# Designing a nanobody against a PemK/MazF family toxin

The target is a type II toxin-antitoxin system PemK/MazF family toxin from Alphaproteobacteria.

Target sequence: MTFEPFDVVVLPFPYSDRLAEKRRPALVVSAAGMGASLERLWVAMITTDRDRRLFGDASIGDPDAAGLPAASIIRASKIATIELTHVVRRAGRLATADQDAARLALKACAGF

Starting nanobody, numbered sequentially along the chain: EVQLVESGGGLVQAGGSLRLSCVASGITLSDNFMAWYRQPPGNERDWVATIDSSDTDYADSVKGRFTVSRDNAKNTLYLQMNSLEPEDTATYYCWDELLGIWGQGTLVTVSS

This is the structural model for those sequences.
Amino acid sequence: MTFEPFDVVVLPFPYSDRLAEKRRPALVVSAAGMGASLERLWVAMITTDRDRRLFGDASIGDPDAAGLPAASIIRASKIATIELTHVVRRAGRLATADQDAARLALKACAGF
Amino acid sequence: EVQLVESGGGLVQAGGSLRLSCVASGITLSDNFMAWYRQPPGNERDWVATIDSSDTDYADSVKGRFTVSRDNAKNTLYLQMNSLEPEDTATYYCWDELLGIWGQGTLVTVSS
């Protein structure tokens, strides 16, 4: 059970000022070795709130490849650490162009 | 074999009402995270409503007019649509977040 960067997974997302722990898609941003060694993932928020744009948002141009029901945004500014055992399923993987956009957004937010 | 089958669509005059149904087979709908999405002709799929246990949420464009509910005895998810507008014309899809599956959709056409 190994997840790679840019896999899209469904899990209880621990951040929310409304209803924490709702199961929703999120983007894996941690290296596969971290999941295998520490049984943890770093995940970025995925949201359909396209009307509000924040620093570090990247659009998902191919939601079908990602296993998403609708056009969505990666919110690279919203990162959480999730236990590997809490992953419900692997929904898909970002298409190549969307991976490129996500890399830029994550770099911008991480400051490297 | 797991299936979601939407029904209840049709042609309706503006201001009218329709009730959509989504019947599940091969799974129990009980507390699953379920949603309604719609795809207007020639456009992207848009989120409409979500139900998770007893918690419901709605897109701003339908809030106050649409109500999502479920009947566990009939293994059925419903969408009650009131005060329909031509902009509500779309194919409506039922979505199970845990399984990542849709039904075939049911067409709603709202005429002025």
């Amino acid at each position: 059970m190994t997840f790679e960067p840019f896999d899209v997974v469904v899990l209880p997302f621990p951040y929310s000022d409304r209803l924490a722990e709702k199961r929703r898609p999120a983007l894996v941003v941690s290296a596969a070795g971290m999941g295998a060694s520490l049984e943890r993932l770093w995940v970025a928020m995925i949201t359909t709130d396209r009307d509000r744009r924040l620093f570090g948002d990247a659009s998902i141009g191919d939601p079908d490849a990602a296993g998403l029901p609708a056009a969505s945004i990666i919110r690279a500014s919203k990162i959480a650490t999730i236990e590997l055992t809490h992953v419900v399923r692997r929904a898909g993987r970002l298409a190549t162009a969307d991976q490129d956009a996500a890399r830029l957004a994550l770099k911008a937010c991480a400051g490297f | 074999e797991v299936q979601l089958v939407e029904s209840g669509g049709g042609l309706v005059q503006a201001g009218g009402s329709l009730r959509l149904s989504c019947v599940a087979s091969g799974i129990t709908l009980s507390d699953n995270f379920m949603a309604w999405y719609r795809q207007p002709p020639g456009n992207e799929r848009d989120w409409v409503a979500t139900i998770d246990s007893s918690d419901t949420d709605y897109a701003d464009s339908v809030k106050g007019r649409f109500t999502v509910s479920r009947d566990n005895a009939k293994n059925t998810l419903y969408l009650q649509m009131n005060s329909l507008e031509p902009e509500d014309t779309a194919t409506y899809y039922c979505w199970d977040e845990l399984l990542g599956i849709w039904g075939q959709g049911t067409l709603v056409t709202v005429s002025s």

Every structure and binding effect described here is a computer prediction rather than a measurement.

## D55N

Q: The starting nanobody is our first template. In its CDR2, D55 only grazes the target's L19 and K22. What happens when it becomes asparagine?

A: The mutation is predicted to be deleterious, and the model cannot place the nanobody with confidence. Asparagine keeps the shape but drops the negative charge, so a loose attraction to K22 may matter. The template stays as it is.

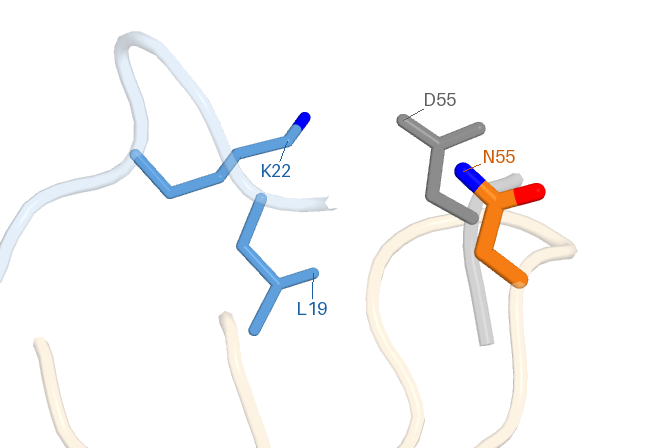
D55N near L19 and K22, with the old side chain in gray, the new one in orange and target residues in blue. Throughout, dashed lines are the polar contacts of just the one model drawn; only those that persist from model to model count as bonds in the text.

## F33Q

Q: F33, in CDR1, rests against the target's R23. How does glutamine fare in place of the ring?

A: It is predicted to be beneficial, and F33Q joins the template. Q33 hydrogen-bonds to the backbone of R23, which phenylalanine's side chain cannot do, and this plausibly explains the gain. Elsewhere, the nanobody's E44 and R45 pick up contacts with target A71, while its L98 loses a backbone hydrogen bond to target R89.

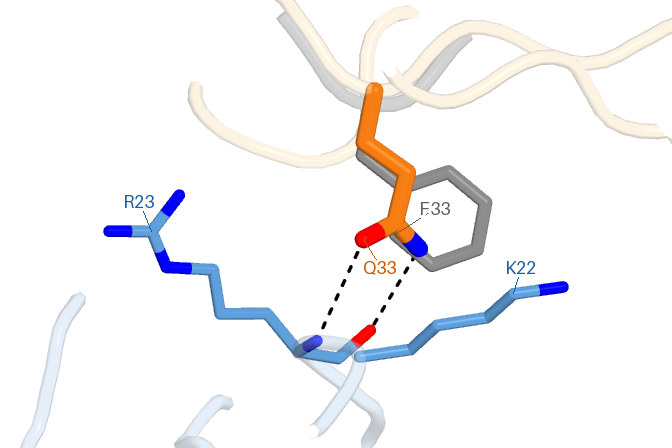
F33Q beside the target's K22 and R23.

## D57E

Q: D57, in CDR2, makes only faint contact with the target's K22. What does a longer acid do?

A: The predicted effect is neutral, so the template keeps D57. Glutamate forms a salt bridge with K22, but the nanobody's E44 loses its own with target R50. The two changes may cancel.

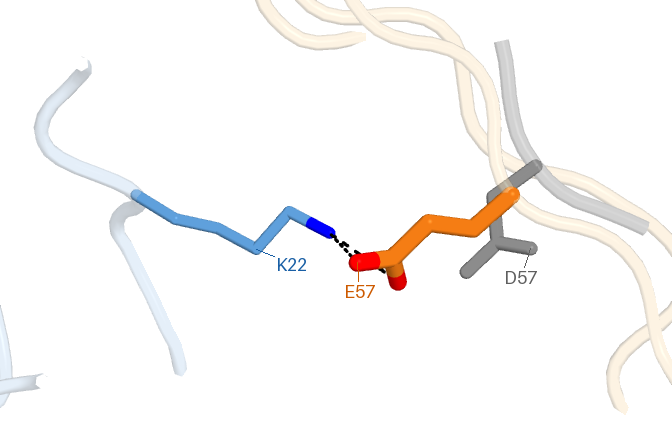
D57E and the target's K22.

## L99N

Q: In CDR3, L99 brushes the target's R89. Does it matter if this leucine turns into a polar asparagine?

A: Apparently not: the design is predicted to be neutral and is set aside. N99 is just as loosely engaged with R89, which suggests that leucine's hydrophobicity contributes little here.

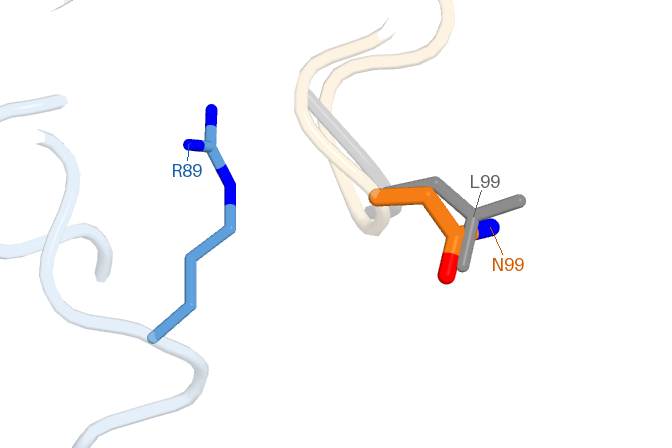
L99N next to the target's R89.

## W95Y

Q: W95, in CDR3, lies against P69 in a target loop. What comes of swapping it for tyrosine?

A: This swap is predicted to be neutral, and W95 stays. Tyrosine still covers P69, as aromatic rings often do with proline, and adds a hydrogen bond to target R89. The nanobody's L98 also regains its backbone bond to R89. Possibly offsetting these gains, its E97 loses both the packing on target V10 and the salt bridge with R89.

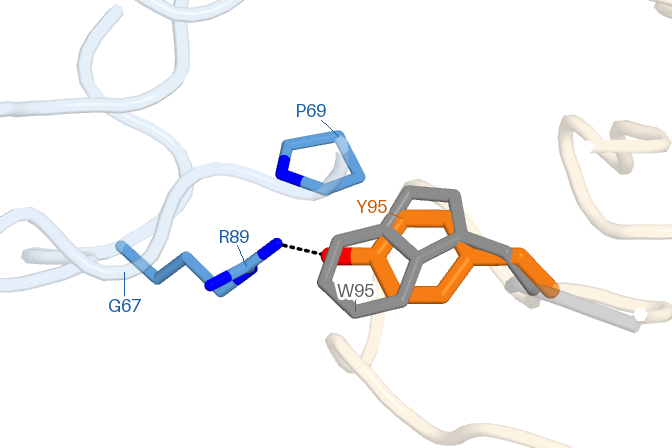
W95Y with the target's G67, P69 and R89.

## W95D

Q: What if the same tryptophan on the target's P69 becomes aspartate?

A: The prediction is strongly deleterious, with no reliable binding mode, and the mutation is dropped. A small charged group offers proline little surface to lie on. Taken with the tyrosine result, this suggests that position 95 needs a broad, ring-like side chain.

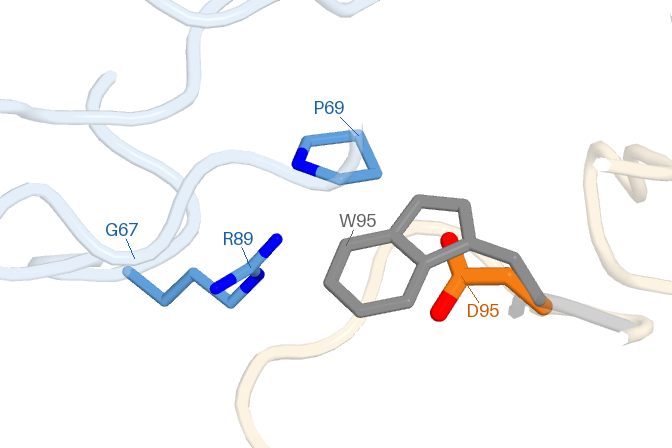
W95D overlaid on the template's pose, with the target's G67, P69 and R89.

## L98S

Q: L98, in CDR3, sits at the fringe of the target's R23, V88 and R89. How does a small serine compare?

A: Serine is predicted to be neutral, leaving the template unchanged. It hydrogen-bonds to R23, while the nanobody's R45 loses its backbone bond with target A71. Leucine's bulk seems dispensable, but an uncharged hydrogen bond brings no net gain.

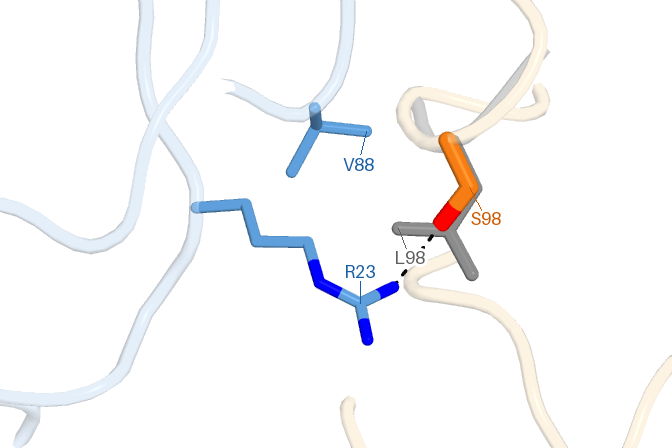
L98S near the target's R23 and V88.

## G100Y

Q: G100, also in CDR3, is in slight contact with the target's R89. What is the effect of putting tyrosine here?

A: A strongly deleterious effect is predicted, and the complex no longer has a trustworthy pose. The ring may crowd the target, or the loop may need a backbone shape that only glycine readily adopts. G100 is retained.

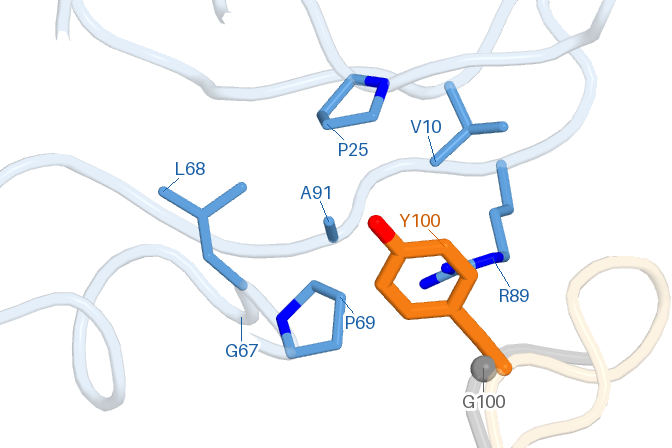
G100Y overlaid on the template's pose, among target residues including V10, P25, P69 and R89.

## D57Y

Q: Back in CDR2, D57 still only skims the target's K22. What does an aromatic residue do there?

A: D57Y is predicted to be neutral and is not adopted. The tyrosine settles against target A20. Since both a longer acid and a ring are tolerated, this position appears permissive.

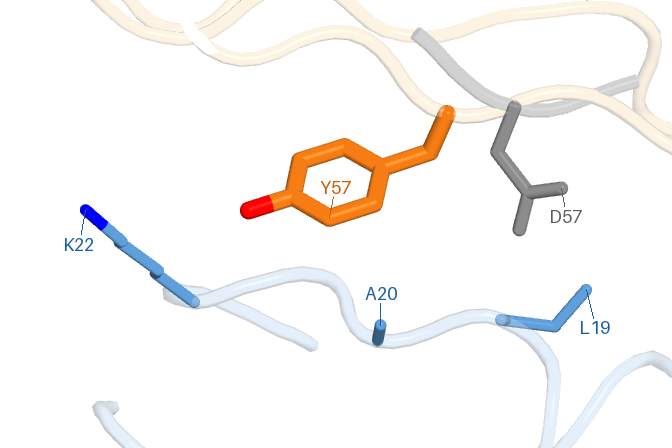
D57Y beside the target's L19, A20 and K22.

## L99W

Q: L99 makes just a glancing contact with the target's R89. How does tryptophan behave in its place?

A: It is predicted to be strongly deleterious, and the model finds no convincing pose, so L99 remains. Asparagine, close to leucine in size, is tolerated here, which points to bulk as the likely problem.

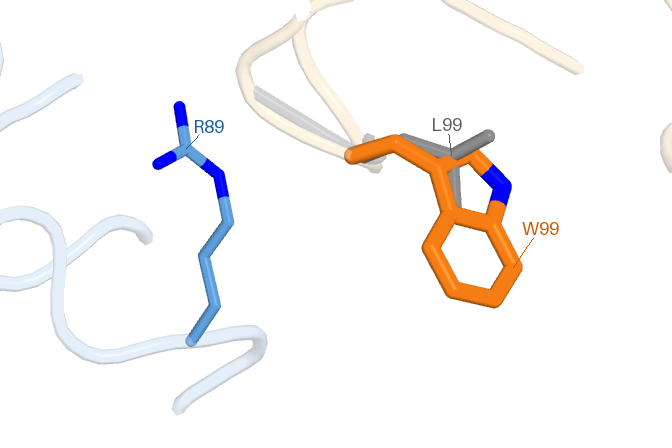
L99W and the target's R89.

## E97D

Q: E97, in CDR3, packs against the target's V10 and holds R89 through both a salt bridge and a backbone hydrogen bond. What happens when it is one carbon shorter?

A: Shortening it is predicted to be deleterious, and the template keeps E97. Aspartate preserves both links to R89, and the nanobody's L98 adds a backbone bond to that arginine, but the V10 contact is gone. Reaching the nonpolar valine probably matters.

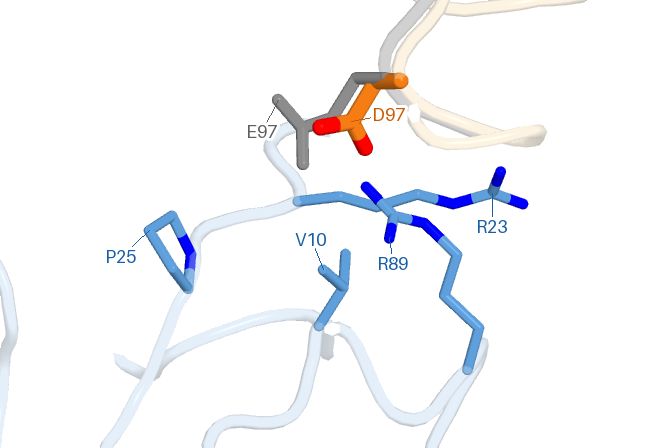
E97D with the target's V10, R23, P25 and R89.

## L98D

Q: L98 lies loosely by the target's R23, V88 and R89. What does a negative charge do at this spot?

A: The charge is predicted to be beneficial, and L98D joins F33Q in the template. D98 packs against R23 and forms a salt bridge with it. Because serine's hydrogen bond brings no gain, charge pairing is the likely cause. The nanobody's Q33 also gains contact with target K22, and its R45 trades a bond to A71 for one to the backbone of P69.

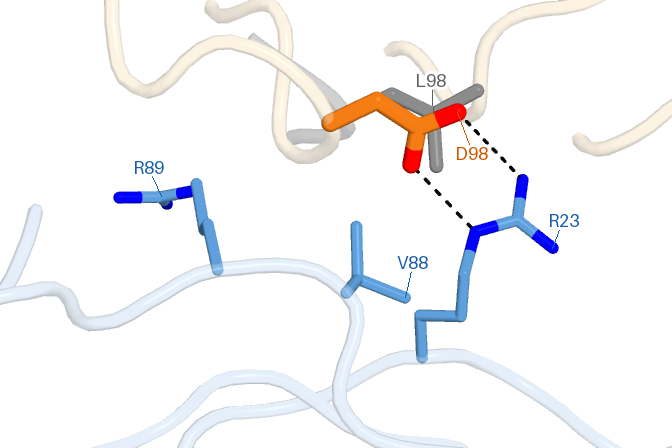
L98D facing the target's R23, V88 and R89.

## D98Q

Q: D98 now leans on the target's R23 and pairs with its charge. How does glutamine compare?

A: Glutamine is predicted to be deleterious, so D98 stays. Q98 still touches R23 but cannot form the salt bridge. The nanobody's D52 also loses a salt bridge with R23, and its R45 loses the bond to P69. This supports the idea that R23 favors an acidic partner.

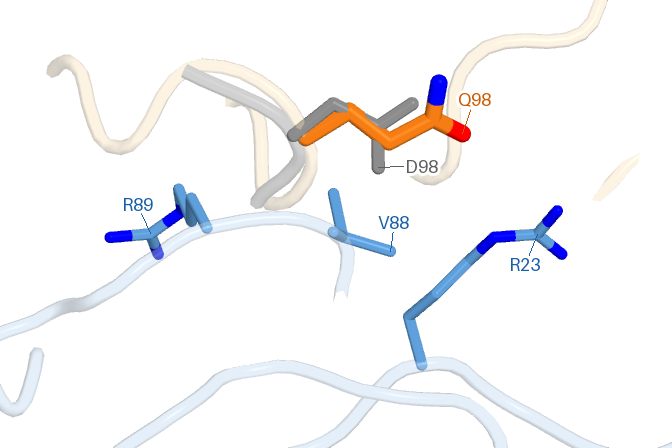
D98Q with the target's R23, V88 and R89.

## Q33N

Q: Q33 rests on the target's K22 and R23 and hydrogen-bonds to the R23 backbone. What changes with a shorter amide?

A: The predicted outcome is neutral, and Q33 is kept. Asparagine gives up the packing but preserves the hydrogen bond, and the nanobody's D31 gains a backbone bond to R23. The amide seems to count for more than the length of the side chain.

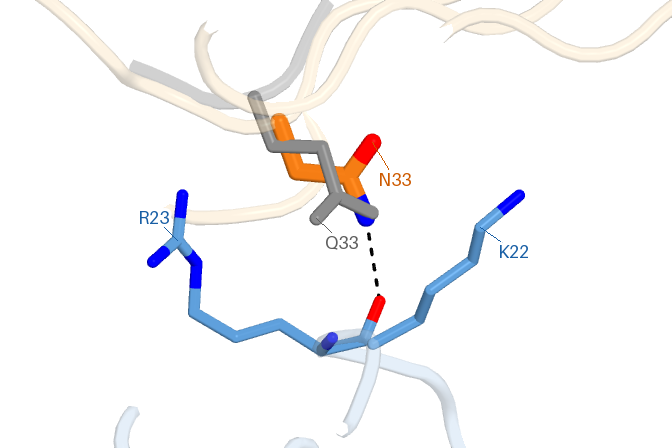
Q33N beside the target's K22 and R23.

## N32H

Q: Its CDR1 neighbor N32 has only marginal contact with the target's R23. What does histidine do here?

A: N32H is predicted to be beneficial and enters the template alongside F33Q+L98D. H32 is no more engaged with R23 than asparagine is, so the contacts do not explain the gain.

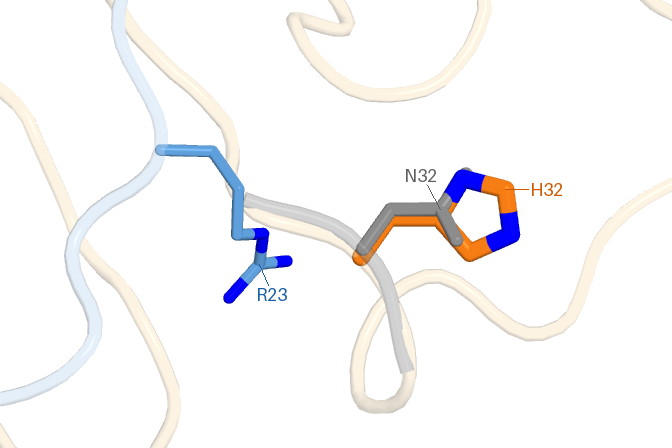
N32H near the target's R23.

## D57E

Q: In the current template, D57 forms a salt bridge with the target's K22. How does glutamate fare in this setting?

A: Once again it is predicted to be neutral, and D57 remains. E57 packs against target R18 and K22 instead of making the salt bridge, consistent with a position that accepts several kinds of contact.

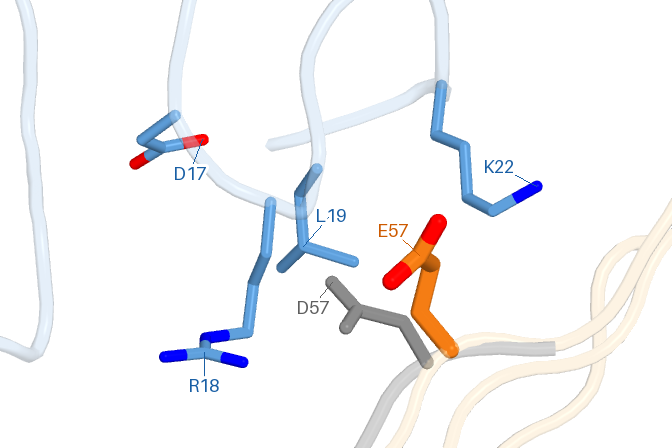
D57E with the target's D17, R18, L19 and K22.

## E97L

Q: E97 touches the target's V10 and binds R89 through its charge and its backbone. What happens with a nonpolar leucine?

A: Leucine is predicted to be neutral and is not carried forward. It loses the salt bridge but keeps the backbone bond, and it packs against target V10, R23 and P25. The nanobody's D98 gains a backbone bond to R89, while its Q33 stops packing on R23. Wider packing appears to make up for the charge, whereas aspartate keeps the charge and misses V10.

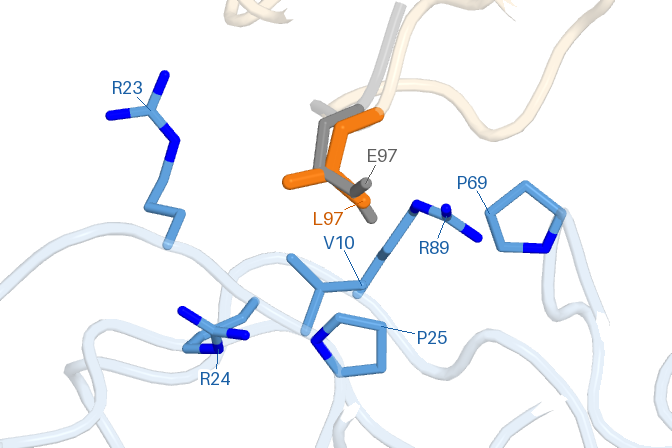
E97L among target residues including V10, R23, P25 and R89.

## What this target wants

The best design carries N32H+F33Q+L98D. It is predicted to be a large improvement on the starting nanobody, with a confidently modelled interface.

Final sequence: EVQLVESGGGLVQAGGSLRLSCVASGITLSDHQMAWYRQPPGNERDWVATIDSSDTDYADSVKGRFTVSRDNAKNTLYLQMNSLEPEDTATYYCWDEDLGIWGQGTLVTVSS

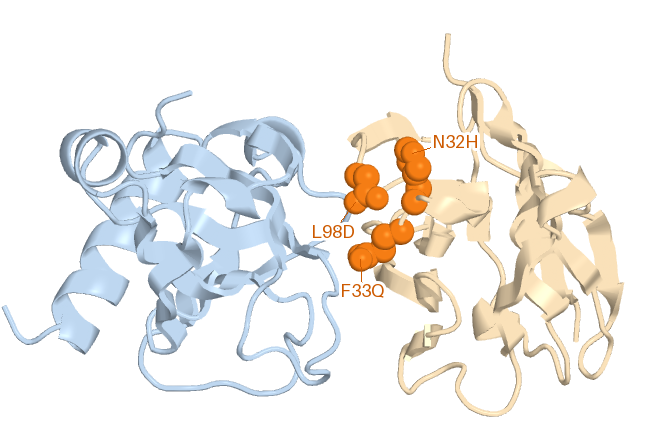
The final complex, with the target in pale blue, the nanobody in pale orange and the mutated side chains as orange spheres.

The predictions favor polar and acidic partners for the target's strand residue R23: an amide at nanobody position 33 to bond with its backbone, and aspartate at 98 to pair with its charge, alongside D52. Histidine is preferred to asparagine at 32, for reasons that remain unclear.

On the target's P69, they favor an aromatic ring at 95, flanked by the framework's Y37 and W102. Position 97 does best with a side chain that reaches target V10, either glutamate or leucine, while its backbone bonds to R89. The nanobody's D46 also pairs with target R50, and its T56 backbone bonds to R18, though neither is tested by mutation. Position 57, near K22, accepts aspartate, glutamate or tyrosine.

The predictions argue against large aromatics at 99 and 100, aspartate at 95 or 97, and replacing the acid at 55 or 98 with an amide. Even positions that hardly touch the target, such as 55, 99 and 100, can be sensitive to change.